# Designing an antibody Fv against a DksA/TraR zinc finger protein

The target is a zinc finger DksA/TraR C4-type domain-containing protein from Bacteria candidate phyla.

Target sequence: MNTKQYQQALEDEQHIVVAELRTLGVENPENPGDWITTSSGVNEADENVVADRTEDWAARRATLALLETRYKNIIRALNKIEAGTYGTCEICNNAIETARLDANPAARTCKTHLEAEGELEN

Starting heavy chain (HC) and light chain (LC), each numbered sequentially: VH: EVKLEESGGGLVQPGGSMKLSCAASGFTFKFYEMDWVRQSPEKGLEWVAEITAKYNSYATNYAESVKGRFTISRDDSRSVVYLQMNNLKPEDTGIYYCTGYYYYYWGQGTTLTVSS VL: DIVLTQSPASLAVSLGQRATISCRASESVSANGINRLNWFQQKAGQPPKFLIYAASNLLSGVPARFSGSGSGTDFSLIIHPVEEDDTAVYFCQQVFKKPITFGGGTKLEIK

This is the structural model for those sequences.
Amino acid sequence: MNTKQYQQALEDEQHIVVAELRTLGVENPENPGDWITTSSGVNEADENVVADRTEDWAARRATLALLETRYKNIIRALNKIEAGTYGTCEICNNAIETARLDANPAARTCKTHLEAEGELEN
Amino acid sequence: EVKLEESGGGLVQPGGSMKLSCAASGFTFKFYEMDWVRQSPEKGLEWVAEITAKYNSYATNYAESVKGRFTISRDDSRSVVYLQMNNLKPEDTGIYYCTGYYYYYWGQGTTLTVSS
Amino acid sequence: DIVLTQSPASLAVSLGQRATISCRASESVSANGINRLNWFQQKAGQPPKFLIYAASNLLSGVPARFSGSGSGTDFSLIIHPVEEDDTAVYFCQQVFKKPITFGGGTKLEIK
């Protein structure tokens, strides 16, 4: 399989995702791809400010989780390209459909196992 | 096991040039930013330069004190990062560390001495 | 450039006691509740070792007696109880904006 097109698409998306993640959190240097946001900013005396920050943190945490999963899937796909194993379904080991890889180069599963992809460990 | 190994340090006269190398293994080098950090008794730890990976178009950044004199580069096929240092000054003297994986991994350092 | 000022420059602490190392930034290294301030330990003849990221998150293998706190411009590294193995120089580092800068270091000795 010629993976140059997919590698470029993954790298382009990585650029965007990393930029977003850096505004929302800090990457764990021990385990790249694990990002955290802190719920504790500064000690604020104004309870209204603290309440707003709590809701804001919950929204950031939800967005961070989605982007973190995307980032990990991008890095996983890039590692598979490096290792020569790209394009194999993680559930059944069959080839992932070319149309699926064209639409989502970070796909982990074939079309048959699409619904199960969200259950895979990061 | 991740390993970063610097080489190329030594004694050089002011105005001279030197090229440092850092060989990396044990991680997928080509995906990660790499940095040079130097250490001297006078200035402590001082960030020198960074080079990003392909996803960020290999963008580089330099400390102001070395801008125009130093060039960071990388060879992803050989997993090596370089630091070309020109017009060296006595204040460039120190131990030069290669660091990667967002400062998690450090080499043992290579010593540069700029002295007449 | 963001200047990081550590205090004290040198600290002697008895075994089992508390060591507190301060790092003050010339401008905030925090935004959106994220503290972009790290701590490193350096023993003689060795490169720096990463201890704490984002002010308070310990890396694996770092003993629980290390802790970090602070936000904005004021940060602390606390070692309690201090052990013989903690003899080292400790550095803070900001990764908030370029150029990346380090504190001047705090030498910890066990008396």
């Amino acid at each position: 399989m010629n993976t140059k097109q997919y590698q470029q698409a993954l790298e382009d998306e990585q650029h965007i995702v990393v930029a977003e993640l850096r505004t929302l959190g800090v990457e764990n240097p021990e385990n790249p791809g694990d990002w955290i946001t802190t719920s504790s900013g500064v000690n604020e005396a104004d309870e209204n400010v603290v309440a707003d920050r709590t809701e804001d943190w919950a929204a950031r945490r939800a967005t961070l989780a989605l982007l973190e999963t995307r980032y990990k899937n991008i890095i996983r796909a890039l590692n598979k390209i490096e290792a020569g194993t790209y394009g194999t379904c993680e559930i059944c080991n069959n080839a992932i459909e070319t149309a699926r890889l064209d639409a989502n180069p970070a796909a982990r599963t074939c079309k048959t196992h699409l619904e199960a992809e969200g259950e895979l460990e990061n | 096991e991740v390993k970063l190994e610097e080489s190329g340090g030594g004694l050089v006269q002011p105005g001279g040039s030197m090229k440092l190398s850092c060989a990396a293994s044990g991680f997928t080098f080509k995906f990660y930013e790499m940095d040079w950090v130097r250490q001297s008794p006078e200035k402590g730890l001082e960030w020198v330069a960074e080079i990003t990976a392909k996803y960020n178009s290999y963008a580089t950044n330099y400390a102001e004190s070395v801008k125009g004199r130093f060039t960071i580069s990388r060879d992803d096929s050989r997993s090596v990062v370089y630091l070309q240092m020109n017009n060296l000054k006595p204040e460039d003297t120190g131990i030069y560390y290669c660091t990667g994986y967002y400062y998690y991994y450090w080499g043992q350092g290579t010593t540069l001495t700029v002295s007449s | 450039d963001i200047v990081l000022t550590q205090s004290p420059a040198s600290l002697a602490v008895s075994l089992g006691q508390r060591a507190t190392i301060s790092c003050r930034a010339s401008e905030s290294v925090s935004a959106n509740g994220i503290n972009r301030l790290n701590w490193f330990q350096q023993k003689a003849g060795q490169p720096p070792k990463f201890l704490i990221y984002a002010a308070s998150n310990l890396l694996s293998g770092v003993p629980a007696r290390f802790s970090g706190s602070g936000s904005g411009t004021d940060f602390s590294l606390i070692i309690h109880p201090v052990e013989e193995d903690d003899t080292a120089v400790y550095f803070c580092q900001q990764v908030f904006k370029k150029p990346i800068t380090f504190g001047g270091g705090t030498k910890l000795e066990i008396k």

Nothing here is measured at the bench; all structures and outcomes are computed predictions.

## Contacts with the target's helices and adjoining loop

Problem: Does LC R36D strengthen or weaken the predicted complex?

Solution: It weakens it. In CDR-L1, LC R36 hydrogen-bonds to the backbone of target R22 and G25, where a helix runs into a loop. Aspartate is shorter and cannot donate these bonds, which may explain why the candidate has no reliable binding pose. The starting design remains the parent, the best design so far on which each candidate is built.

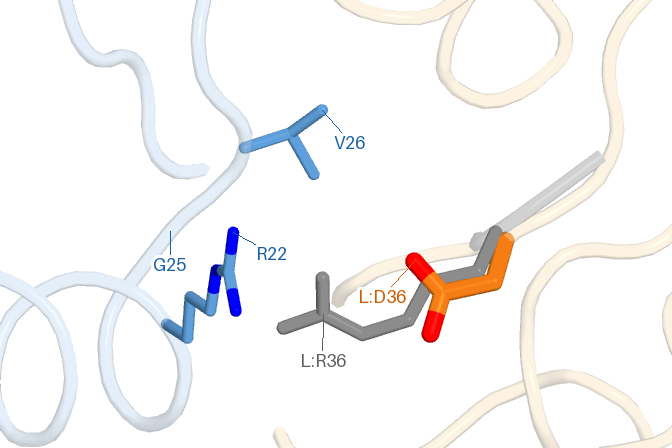
LC R36D laid onto the parent's pose near target R22, G25 and V26, with the old side chain gray, the new one orange and target residues blue. Dashes in these pictures mark polar contacts in a single prediction; some don't hold up in repeat predictions, and the text doesn't count them.

Problem: What would you expect LC G33T and LC A54S together to do to binding strength, if anything?

Solution: They are predicted to weaken it. In the parent, LC G33 in CDR-L1 grazes target T38, S40 and R53, while LC A54 in CDR-L2 rests against target V26. The candidate cannot be placed with confidence. Threonine may crowd a turn, or serine may suit the valine poorly, but the effects cannot be separated. Neither replacement is kept.

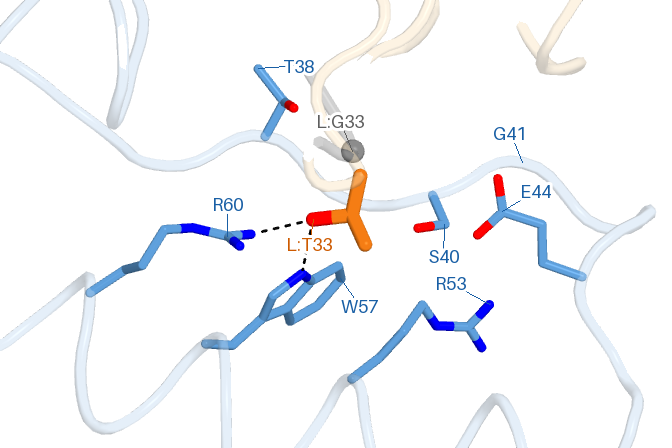
LC G33T with nearby target residues, including T38, S40 and R53.

Problem: Does HC Y55Q improve complementarity at the interface?

Solution: No, predicted binding worsens. HC Y55 in CDR-H2 lies against Q14, H15 and V18 on a target helix, and its backbone hydrogen-bonds to that histidine. With glutamine, no dependable pose emerges. This surface probably favors a broad ring over a slim polar chain, and tyrosine stays.

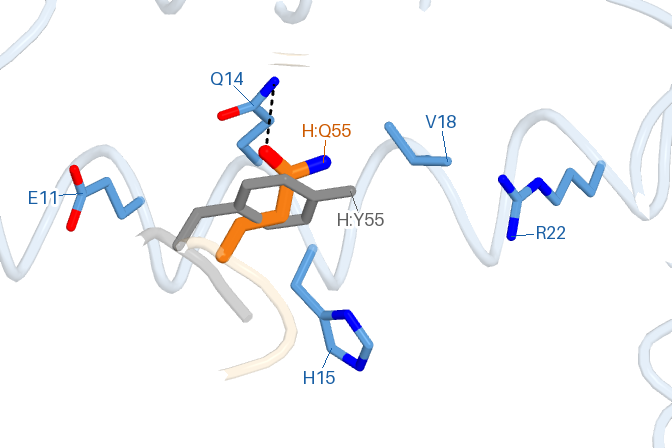
HC Y55Q beside target E11, Q14, H15, V18 and R22.

Problem: What is the predicted effect of HC E33L on binding?

Solution: Negative. HC E33 in CDR-H1 forms a salt bridge with target R22. Leucine offers that arginine no countercharge, a plausible reason why the candidate's placement becomes uncertain. Glutamate is retained.

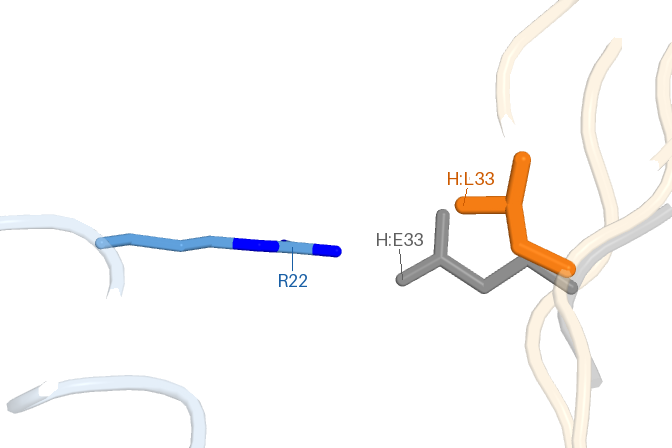
HC E33L beside target R22.

## CDR-L2 and its neighboring framework

Problem: Might the LC Y53S candidate be expected to bind more poorly?

Solution: No, predicted binding is similar. Framework residue LC Y53 covers target V26, N28, P29 and I36, whereas serine only brushes I36. The contacts of HC Y32 with target P32 and LC A54 with target V26 also go, as does the hydrogen bond from HC Y104 to target E30. New packing may compensate, since HC Y101 meets target P29 and LC N57 meets target I36. The parent stands.

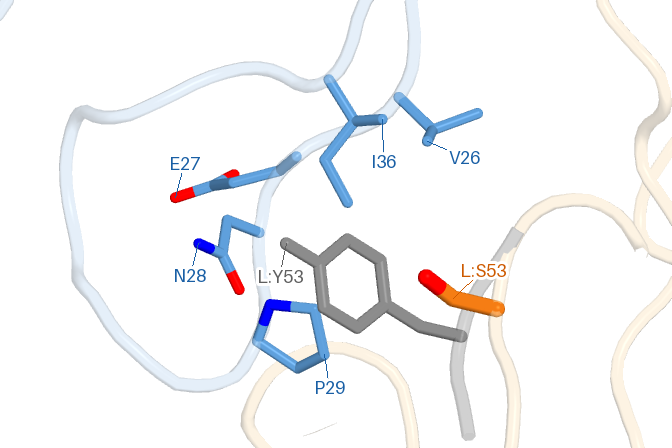
LC Y53S among target V26, E27, N28, P29 and I36.

Problem: Does LC N57L make the modelled complex stronger or weaker?

Solution: Stronger. Asparagine at this CDR-L2 position hardly reaches target I36, while leucine settles against it. A nonpolar partner probably suits this loop isoleucine well enough to outweigh the loss of contact between LC A54 and target V26. LC N57L is carried forward.

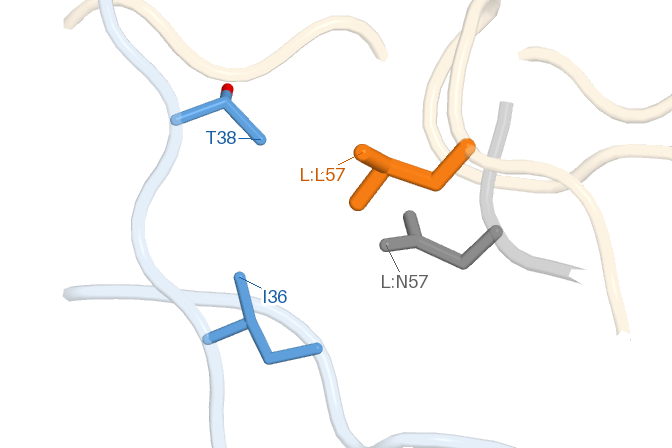
LC N57L beside target I36 and T38.

## The heavy-chain loops

Problem: What do you expect HC Y55R to do to the strength of binding?

Solution: It is predicted to weaken it greatly. In this parent, HC Y55 spans target E11, Q14, H15 and V18. Arginine could in principle pair with the glutamate, yet the candidate finds no convincing pose. Together with the glutamine result, this suggests that the flat aromatic surface is what matters. The replacement is dropped.

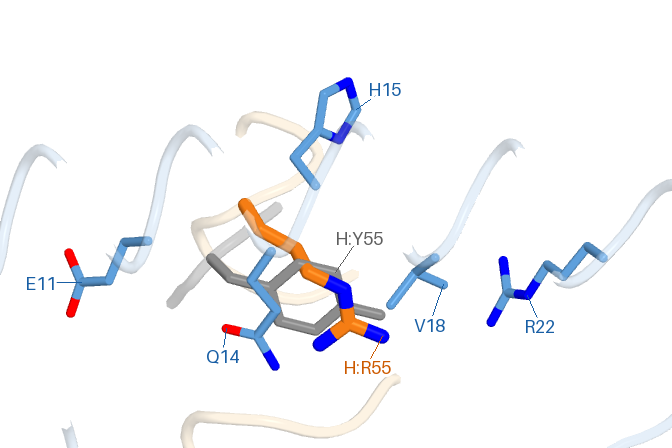
HC Y55R beside target E11, Q14, H15, V18 and R22.

Problem: Does HC K30R improve the fit to the target?

Solution: Yes, predicted binding improves. HC K30 in CDR-H1 makes a salt bridge with E82 on a target helix. Arginine instead lies against E82 and hydrogen-bonds to target N79, perhaps because its broad guanidinium group can span neighboring helical turns. The gain comes although HC Y32 loses its packing against target P32, and LC F50 against target P29. HC K30R joins the parent.

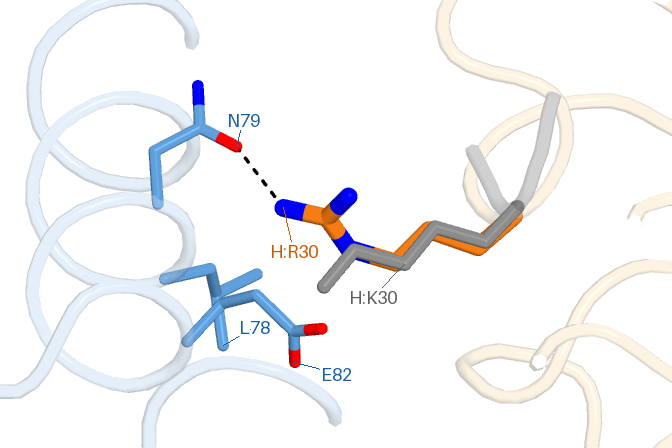
HC K30R beside target L78, N79 and E82.

Problem: How do HC N56S and HC Y101L together affect predicted binding?

Solution: Positively. In CDR-H2, serine keeps the hydrogen bond that asparagine makes to target H15. In CDR-H3, leucine sits against target P29 and P32, just as tyrosine does. These unchanged contacts do not explain the gain, and neither replacement can be credited alone. Both are carried forward.

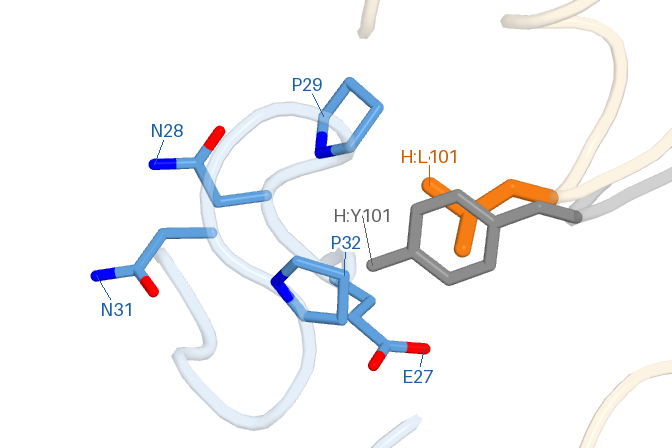
HC Y101L with nearby target residues, including P29 and P32.

Problem: Might HC R30Q be expected to give poorer binding?

Solution: Yes, poorer binding is expected. Glutamine only skims target N79, giving up arginine's hydrogen bond there and its contact with target E82. Elsewhere, the hydrogen bonds from HC S56 to target H15 and from LC N32 to the target T23 backbone disappear, and LC Y53 leaves target I36. Since arginine outdoes both lysine and glutamine, its reach and shape probably count, beyond charge alone. It stays.

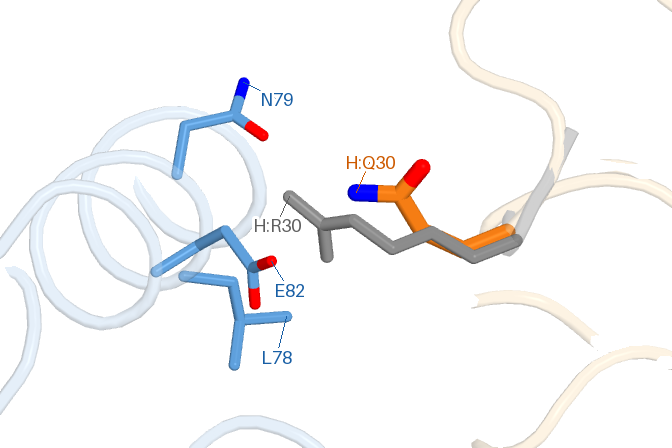
HC R30Q beside target L78, N79 and E82.

## Around target P29, P32 and T38

Problem: Does HC L101K strengthen or weaken the predicted complex?

Solution: It weakens it. Lysine keeps the contact with target P32 but trades leucine's packing against target P29 for a hydrogen bond to that residue's backbone. LC L57 also shifts from target T38 to I36. The new bond probably fails to repay the cost of placing a charge beside nonpolar proline rings. Leucine is retained.

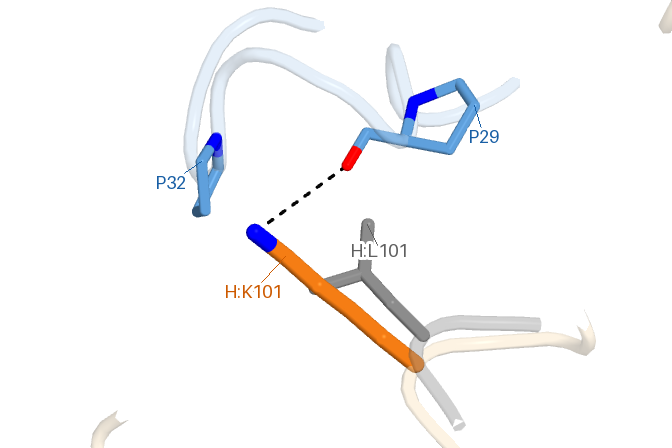
HC L101K beside target P29 and P32.

Problem: What, if anything, would you expect LC L57D to do to binding strength?

Solution: Weaker binding is predicted. In the current parent, LC L57 leans on target T38. Aspartate hydrogen-bonds to that threonine, but the backbone of LC G33 loses its own bond to it, and LC A54 loses contact with target V26. Leucine outperforms both asparagine and aspartate, suggesting that this site prefers nonpolar packing. The parent is unchanged.

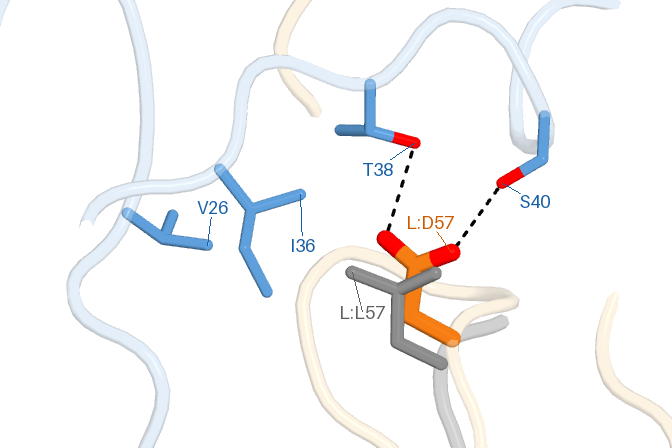
LC L57D among target V26, I36, T38 and S40.

Problem: Does HC L101A improve complementarity with the target?

Solution: No, computed binding worsens. Leucine reaches target P29 and P32, while alanine makes no lasting contact with the target. Being nonpolar is apparently not enough without the length to reach the prolines, so leucine stays.

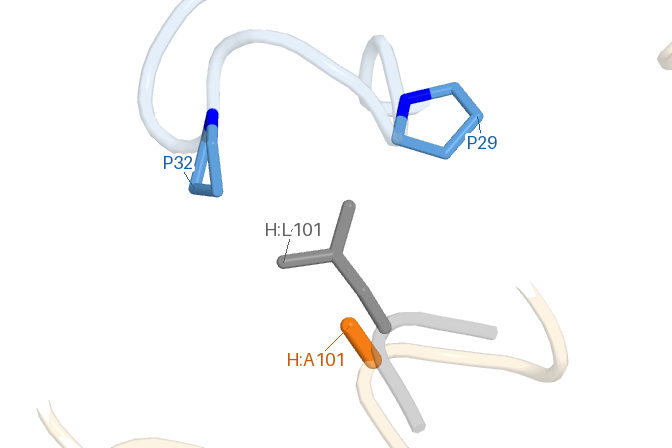
HC L101A beside target P29 and P32.

## CDR-H2 and the light-chain surface

Problem: What is the modelled effect of HC K54I on binding?

Solution: Negative, and strongly so. HC K54 in CDR-H2 lies along target E11 and forms a salt bridge with it. The isoleucine candidate has no trustworthy pose, probably because a short, branched hydrocarbon cannot replace that charge pair. Lysine is kept.

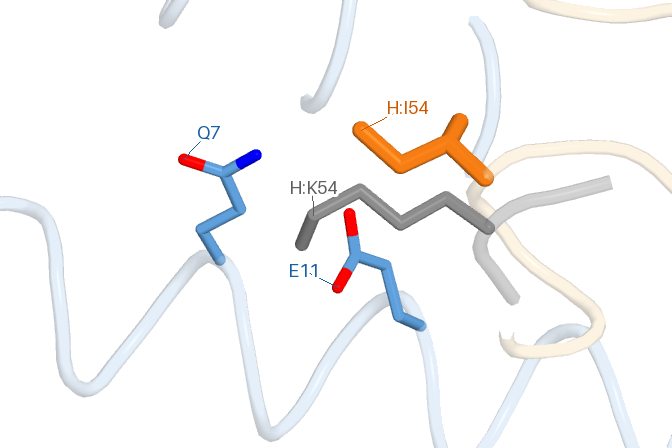
HC K54I laid onto the parent's pose near target Q7 and E11.

Problem: Might the LC L59Y candidate bind the target more poorly?

Solution: No, binding is expected to be similar. Both side chains at this CDR-L2 position rest against target P29 and E30. Nearby, HC Y102 gains a hydrogen bond to target E27, and HC Y104 gains one to that residue's backbone. Packing against target E30 passes from HC Y104 to LC S60. The rearrangement brings no clear benefit, and the parent keeps leucine.

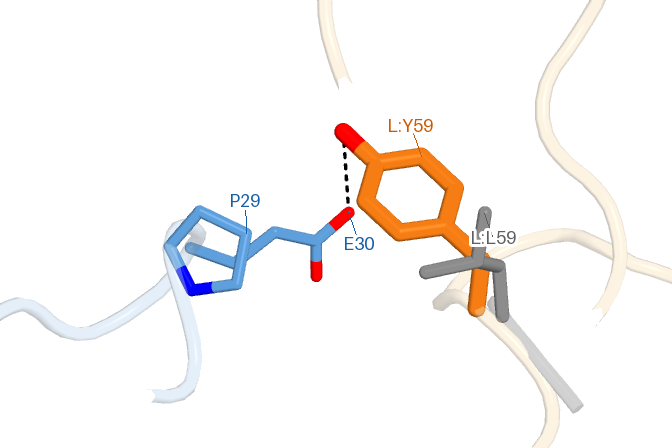
LC L59Y beside target P29 and E30.

Problem: Does LC Y53M strengthen or weaken the computed complex?

Solution: It strengthens it. Methionine at this framework position keeps tyrosine's contacts with target V26 and P29 but releases I36, and HC Y102 gains a hydrogen bond to target E27. Hydrogen bonds are lost from HC S56 to target H15, from LC N32 to the target T23 backbone, and from LC R36 to the target G25 backbone.

These mixed changes do not fully explain the gain. A flexible nonpolar chain may fit the valine and proline better than a rigid ring, while supplying packing that serine lacks. LC Y53M is carried forward.

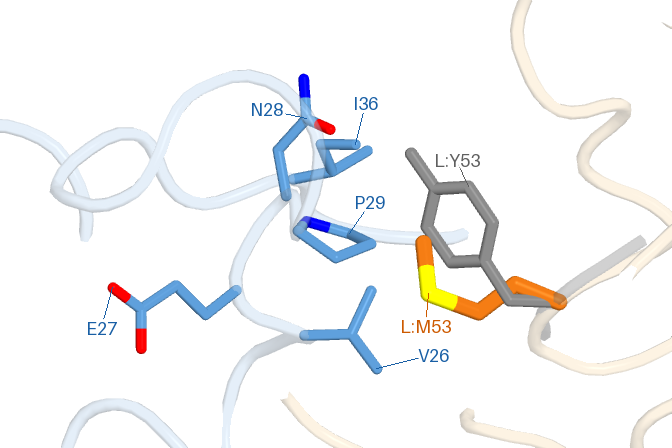
LC Y53M among target V26, E27, N28, P29 and I36.

Problem: What would you expect LC K97Q to do to binding strength, if anything?

Solution: Probably nothing, according to the prediction. Neither lysine nor glutamine at this CDR-L3 position holds a persistent contact with the target, so removing the charge seems to matter little. The parent stands.

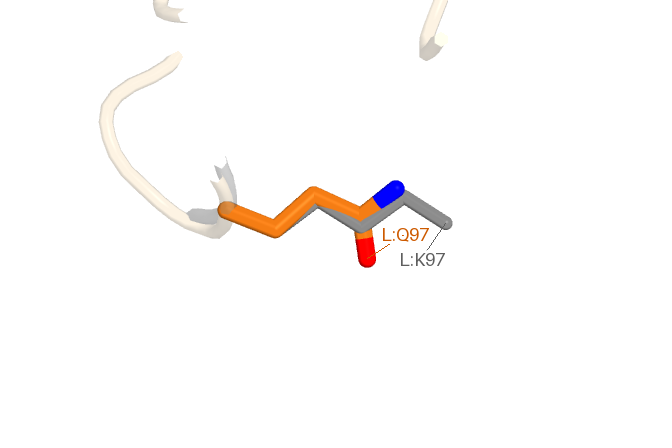
LC K97Q, with no target residue close enough to be drawn.

## What the target wants from a binder

The best design overall carries HC K30R, HC N56S, HC Y101L, LC Y53M and LC N57L. It is predicted to bind far better than the starting design, and its interface is modelled with confidence.

Final sequences: VH: EVKLEESGGGLVQPGGSMKLSCAASGFTFRFYEMDWVRQSPEKGLEWVAEITAKYSSYATNYAESVKGRFTISRDDSRSVVYLQMNNLKPEDTGIYYCTGLYYYYWGQGTTLTVSS VL: DIVLTQSPASLAVSLGQRATISCRASESVSANGINRLNWFQQKAGQPPKFLIMAASLLLSGVPARFSGSGSGTDFSLIIHPVEEDDTAVYFCQQVFKKPITFGGGTKLEIK

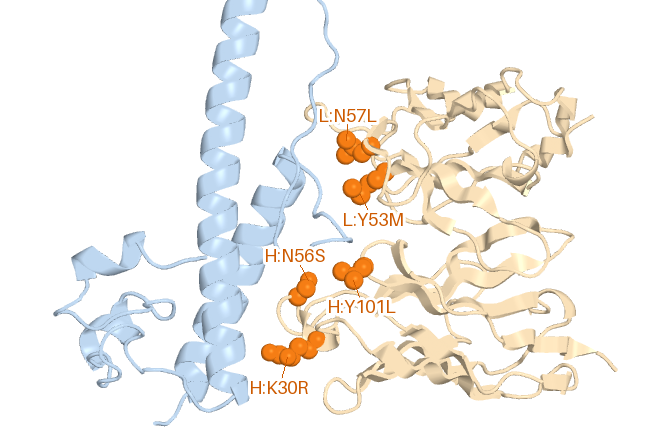
The whole final complex, with the target pale blue, the binder pale orange and side chains that differ from the start as orange spheres.

Along the target's helices, the predictions favor a positive charge at HC 54 for target E11, an aromatic ring at HC 55 for target Q14, H15 and V18, and arginine at HC 30 for target N79 and E82. They also favor keeping LC R36 as a donor to the target R22 backbone. Glutamate is preferred to leucine at HC 33, although its salt bridge is not among the final contacts.

Along the target's loop, they favor medium-sized nonpolar side chains: methionine at LC 53 for target V26 and P29, leucine at LC 57 near target I36 and T38, and leucine over lysine or alanine at HC 101 for target P32. LC 59 tolerates tyrosine, and LC 97 tolerates glutamine.

Other contacts help carry the final interface but remain untested. HC F31 meets target I75, L78 and N79, and LC I34 meets target L24 and G25. HC Y32 and HC Y102 hydrogen-bond to target E27, and HC Y104 does so to target E30.

The predictions argue most strongly against isoleucine at HC 54 and arginine at HC 55. They also disfavor reversing the charge at LC 36, shrinking HC 101 to alanine, and trading nonpolar packing at HC 101 or LC 57 for a charged group, even one that makes a new hydrogen bond.